The target is the large ribosomal subunit protein uL14c from Gnetum parvifolium.

Target sequence: MIQSQTFLNIADNSGARKIMCIRVVGTTYQKYAYIGDIIIAIIKEVVPNTKMEKSEIVRAVVIRTSKEFQRDDGMRIRSDDNAAIIIDQKGNPKGTRVFGPVLQELRQWNFTKIISLAPEVL

Starting nanobody, numbered sequentially along the chain: QLQLVESGGGLVQPGGSLRLSCEASGFTSRIDLNGWYRQAPGKQRELVAFIFSDGEPGYADSVKGRFTISRDNAKNTVYLQMNSLRPEDTAIYYCAAWMISLPSLNSYWGKGTPVTVSS

Predicted complex (target, then binder):
């Protein structure tokens, strides 16, 4: 379950490596973030020689969770990690690449740019 | 004119206390998140504490139990109560604000207030 103080890996080339969730953006009092949810987070680790800084507050989209996700057809999907993509002020991905697989459900949630940057869509 | 103004910094002995204030003016929308950062000479700026508009706070490990963030929505002011101060708390302290309920995440920063902890 992704909530406040949950660490996530960054699965893009934005320059951030790890973030910590501090708030789930959603309906009033939403506590848990699922795939496709937006979170407010603090950057905890950065790649060397990047414009991103530790302690910077960012928005991110959750793209993978270690919590099992069940599709409408009954298929169950989970990841070995919790992963997110950093988004800019307009909601677009900050990076130009997404690492690892993403779910096709992201398309219906209007994250088509994330899907277009991913190597695999499941 | 959107503005954040810090005050309350100064020179204090180890073990002492200070209360920093950050007054916001010119904001037409509610500030959703406030934070205090600090930067010591030769070091990177670090997040010290944050508070959401519903009053939920967060703290860096280095200040937990010694610092308390609070906000007064009627005055558009955020406070940082700093107790049990140590020389390593010496830094310029910056107030920050974010409006995250808008389509974008906009950050605003104060000019900073210096805090020196020494004998």
């Amino acid at each position: 379950m992704i909530q406040s103080q949950t660490f996530l890996n960054i699965a893009d080339n934005s320059g951030a490596r790890k973030i910590m969730c501090i708030r789930v953006v959603g309906t009033t009092y939403q506590k848990y973030a699922y795939i496709g949810d937006i979170i407010i987070a603090i950057i905890k680790e950065v790649v060397p020689n990047t414009k991103m800084e530790k302690s910077e507050i960012v928005r991110a989209v959750v793209i993978r969770t270690s919590k099992e996700f069940q599709r409408d057809d009954g298929m169950r999907i989970r990841s070995d990690d919790n992963a997110a993509i950093i988004i800019d002020q307009k909601g677009n991905p900050k990076g130009t690449r997404v690492f690892g697989p993403v779910l096709q459900e992201l398309r219906q949630w209007n994250f088509t740019k994330i899907i277009s940057l991913a190597p695999e869509v499941l | 004119q959107l503005q954040l103004v810090e005050s309350g910094g100064g020179l204090v002995q180890p073990g002492g206390s200070l209360r920093l204030s950050c007054e916001a003016s010119g904001f037409t929308s509610r500030i959703d998140l406030n934070g205090w950062y600090r930067q010591a000479p030769g070091k990177q700026r670090e997040l010290v504490a944050f508070i959401f508009s519903d009053g939920e706070p967060g703290y860096a490990d280095s200040v937990k139990g010694r610092f308390t963030i609070s906000r007064d929505n009627a005055k558009n002011t955020v406070y940082l109560q700093m107790n049990s101060l140590r020389p390593e708390d010496t830094a310029i302290y910056y107030c920050a604000a974010w409006m995250i309920s808008l389509p974008s995440l906009n950050s605003y920063w104060g000019k900073g207030t210096p805090v020196t902890v020494s004998s």

Every structure and effect described here comes from computational prediction of the complex, not from measurement.

## Mutant F50L/F52D/D54Y

The CDR2 substitutions F50L/F52D/D54Y cause a large predicted loss. In the starting design, F50 rests against target I22 and I42, F52 against target I22 and R23, and D54 forms a salt bridge with that arginine. The mutant cannot be placed reliably on the target. Removing both aromatic rings and the salt bridge plausibly undermines this patch, though the effects cannot be separated.

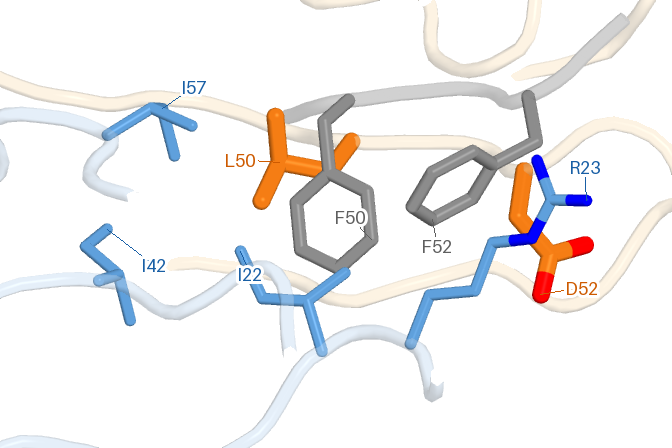
F50L and F52D, with old side chains in gray, new ones in orange, and target I22, R23, I42 and I57 in blue. Each close-up shows one of several predicted models, with close polar atoms joined by dashes; the text counts only contacts that most of the models share.

## Mutant F52H/N106H

Predicted binding is much weaker with F52H/N106H. H52 still meets target I22 and R23 and adds a hydrogen bond to the I22 backbone, while H106 loses a faint contact with target Q89. Binder D32 now pairs with target R23, but the salt bridges from binder D54 and E56 disappear, and F50 leaves target I42. The new polar contacts seem not to compensate for this rearrangement.

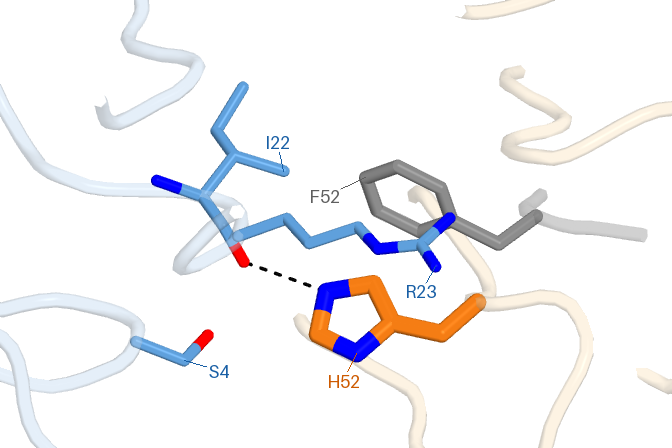
F52H beside target S4, I22 and R23.

## Mutant R30L/P103Q

R30L/P103Q gives a predicted gain and becomes the parent sequence. Binder position 30 makes no lasting contact in either form. In CDR3, the backbone hydrogen bond to target R59 passes from P103 to L102, which also settles against target V25, while S104 draws back from target Q89. Removing proline may let the loop sit more favorably, although R30L could contribute indirectly.

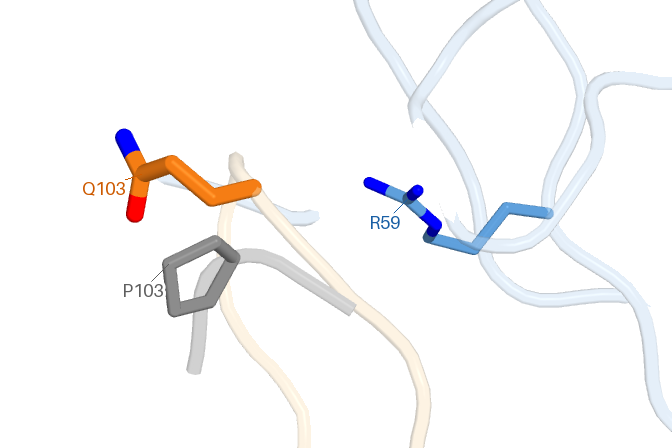
P103Q beside target R59.

## Mutant M99I

M99I leaves predicted binding essentially unchanged and is not kept. Neither side chain engages the target consistently, and losing the backbone hydrogen bond from binder S101 to target R59 has little apparent cost.

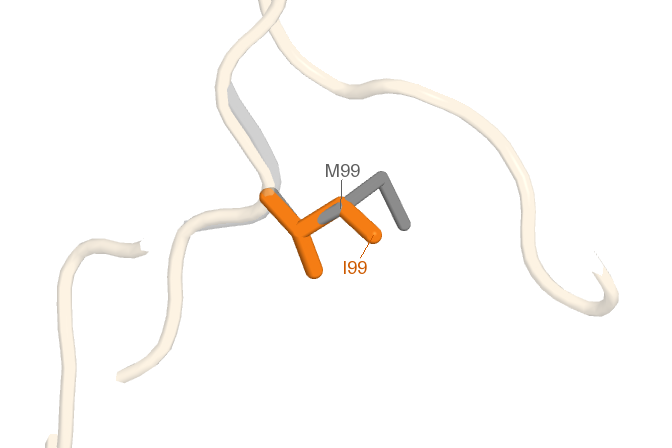
M99I, with no target residue close enough to be drawn.

## Mutant N34T/W98Y/L102I

A predicted loss follows from N34T/W98Y/L102I. Binder position 34 stays out of contact, and Y98 meets target I57 as tryptophan does. I102 retains target V25 and R59 but loses I38, and binder L105 separates from target I57. New contacts, including a salt bridge from binder R45 to target E53, may be too little to offset the looser hydrophobic fit of CDR3.

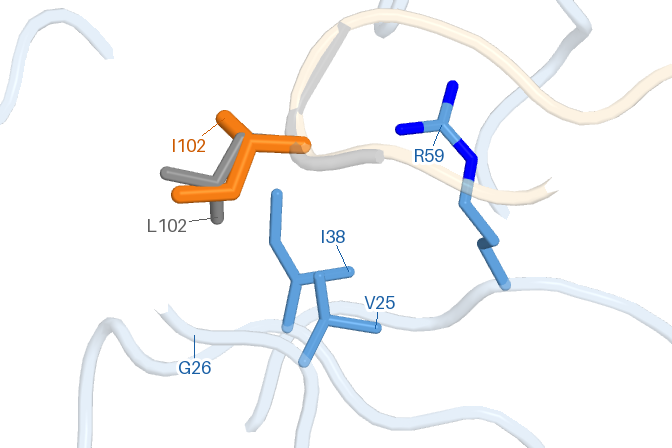
L102I among target V25, G26, I38 and R59.

## Mutant D54Y/L105W

D54Y/L105W makes predicted binding far weaker. Y54 trades the salt bridge with target R23 for a hydrogen bond and lies against target R23 and T28. W105 keeps the contacts of leucine and adds target I40 and Q89. However, binder Y37 and L47 each lose an interaction with target S55, and F50 loses target I42. The bulkier residues may gain local contacts by displacing the framework.

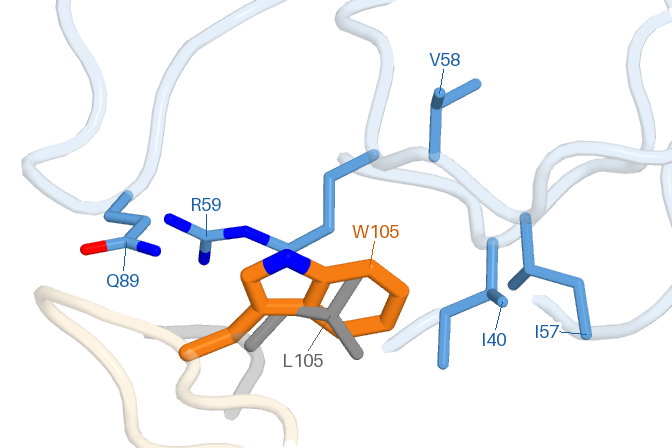
L105W among target I40, I57, V58, R59 and Q89.

## Mutant L33V/N106S

With L33V/N106S, the predicted loss is large. In the parent sequence, L33 only grazes target I22 and I57, and N106 is similarly marginal at target Q89. No dependable binding arrangement emerges for the mutant, and these faint contacts do not explain so great an effect.

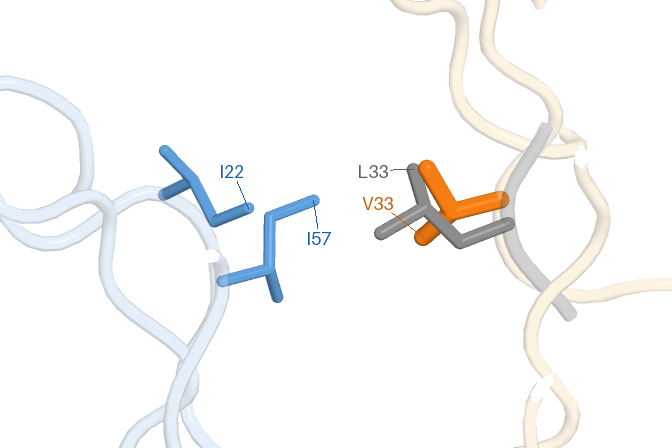
L33V beside target I22 and I57.

## Mutant D54E/Q103W

Predicted binding is weaker for D54E/Q103W. E54 preserves the negative charge but not the salt bridge with target R23, suggesting that side-chain length matters here. W103 and L105 gain backbone hydrogen bonds to target R59 and Q89, respectively, while S101 loses its bond to R59 and L102 leaves target V25. Either substitution could be responsible.

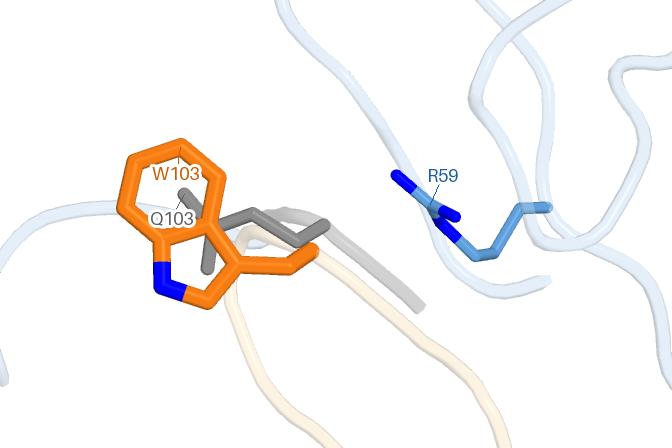
Q103W beside target R59.

## Mutant D54Q/L102K/S104D

D54Q/L102K/S104D produces a large predicted loss, and the position of the binder becomes uncertain. Q54 lacks the charge that pairs with target R23, and K102 puts a charge where leucine meets the nonpolar target residues V25 and I38. Both are plausible causes, though a role for S104D, at the fringe of target R59 and Q89, cannot be excluded.

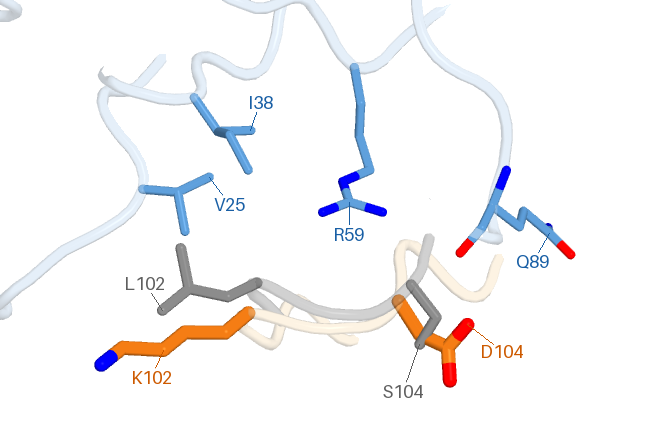
L102K and S104D with target V25, I38, R59 and Q89.

## Mutant F50W

F50W yields a slight predicted gain and joins the parent sequence. Tryptophan preserves the contacts with target I22 and I42 and extends to M20. The larger ring probably covers a little more of this hydrophobic surface.

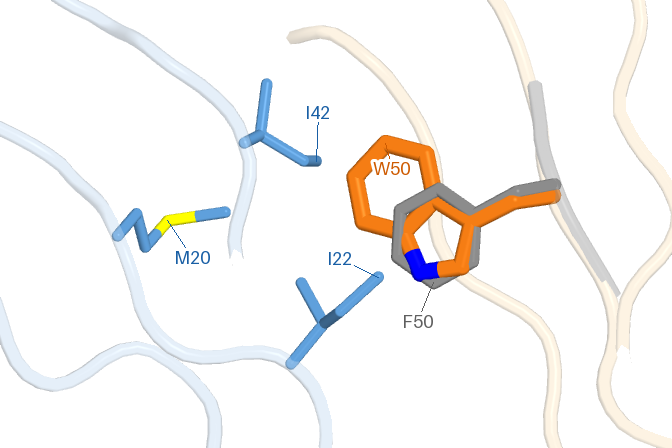
F50W beside target M20, I22 and I42.

## Mutant S101L

S101L weakens predicted binding. The backbone of S101 bonds to target R59, whereas L101 holds no persistent contact. Its neighbor L102 also loses both target V25 and its own bond to R59. Because these hydrogen bonds involve the binder backbone, the larger side chain probably acts by altering the shape of the loop.

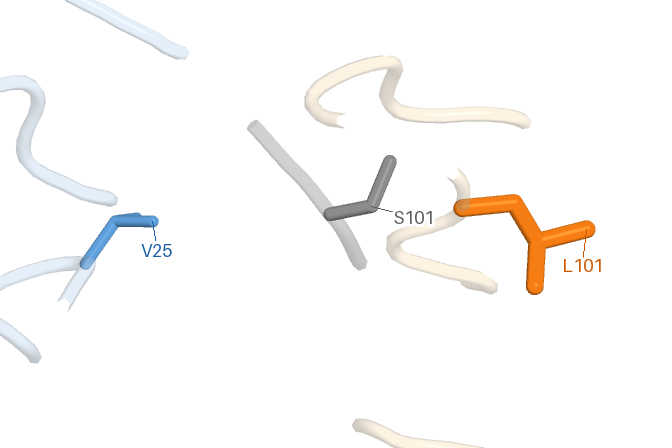
S101L beside target V25.

## Mutant Q103E/N106Q

Q103E/N106Q has no appreciable predicted effect, so the parent sequence stands. E103 gains a backbone hydrogen bond to target R59 but no salt bridge, despite its charge, and Q106 gives up a glancing contact with target Q89. Both side chains appear peripheral, although opposing effects could cancel.

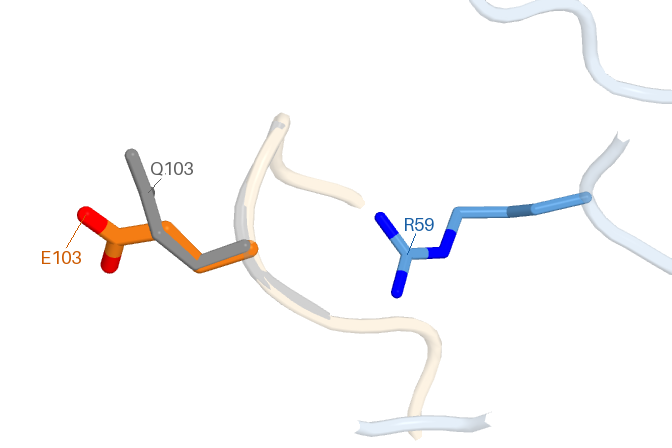
Q103E beside target R59.

## Mutant W50F/Q103K/L105M

Predicted binding is slightly stronger with W50F/Q103K/L105M, which becomes the parent sequence. Restoring F50 gives up target M20, and K103 only skirts the target. M105 retains target I57, V58 and R59 and adds a hydrogen bond between its backbone and that of target Q89. Binder F52 and L102 also pick up target I40 and I38, respectively. Flexible methionine may help CDR3 settle, but no single substitution can be credited.

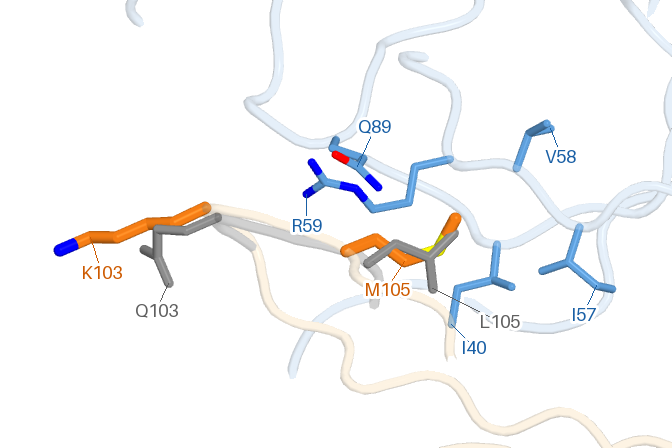
L105M and Q103K with target I40, I57, V58, R59 and Q89.

## Mutant E56W

E56W is about neutral for predicted binding and is not carried forward. In the parent sequence, E56 only brushes target R23, so there is no salt bridge to lose. W56 likewise remains at the edge of target S4, I22 and R23, and new contacts from binder S53 and D54 to target Y29 bring no evident benefit.

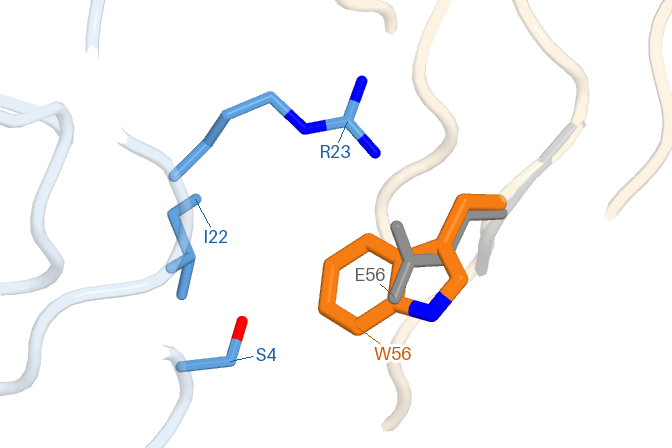
E56W beside target S4, I22 and R23.

## What the predictions favor

The best design carries R30L/P103K/L105M relative to the start. Its interface is modelled with confidence, and its predicted binding is far stronger than that of the starting nanobody.

Final sequence: QLQLVESGGGLVQPGGSLRLSCEASGFTSLIDLNGWYRQAPGKQRELVAFIFSDGEPGYADSVKGRFTISRDNAKNTVYLQMNSLRPEDTAIYYCAAWMISLKSMNSYWGKGTPVTVSS

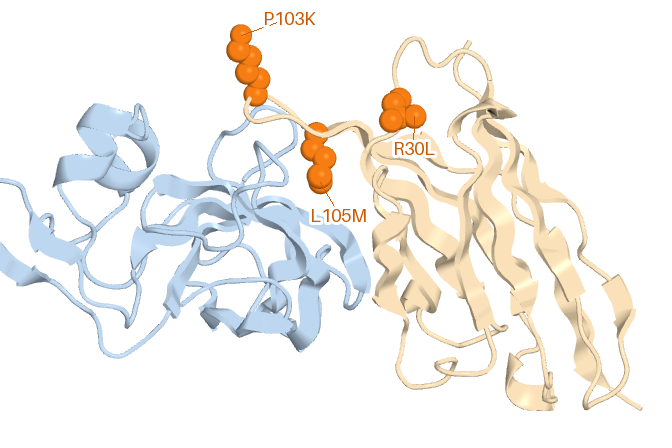
The whole final complex, with the target in pale blue, the binder in pale orange and side chains that differ from the start as orange spheres.

The predictions favor hydrophobic coverage of the target's exposed strands. Aromatic binder residues at 50 and 52 cover target I22, I40 and I42, with either phenylalanine or tryptophan accepted at 50. In CDR3, W98 meets target I57, I100 meets I40, L102 meets V25 and I38, and methionine or leucine at 105 lies along target I57 to R59.

Polar interactions border this surface. Binder D54 pairs with target R23 and binder R45 with target E53, while framework residues Y37 and L47 form hydrogen bonds with target S55. The CDR3 backbone bonds to target R59 and Q89, an arrangement that appears to suit a small residue at 101 and a flexible polar one at 103.

The predictions disfavor leucine at binder position 101. They also disfavor every mutant that replaces F52, D54 or L102, puts tryptophan at 105, or shortens L33 and N106 together, although each of these changes occurs only in combination. Added contacts alone do not ensure a predicted gain: the favored designs keep the aromatic patch, the aspartate at target R23 and the backbone hold on target R59 at the same time.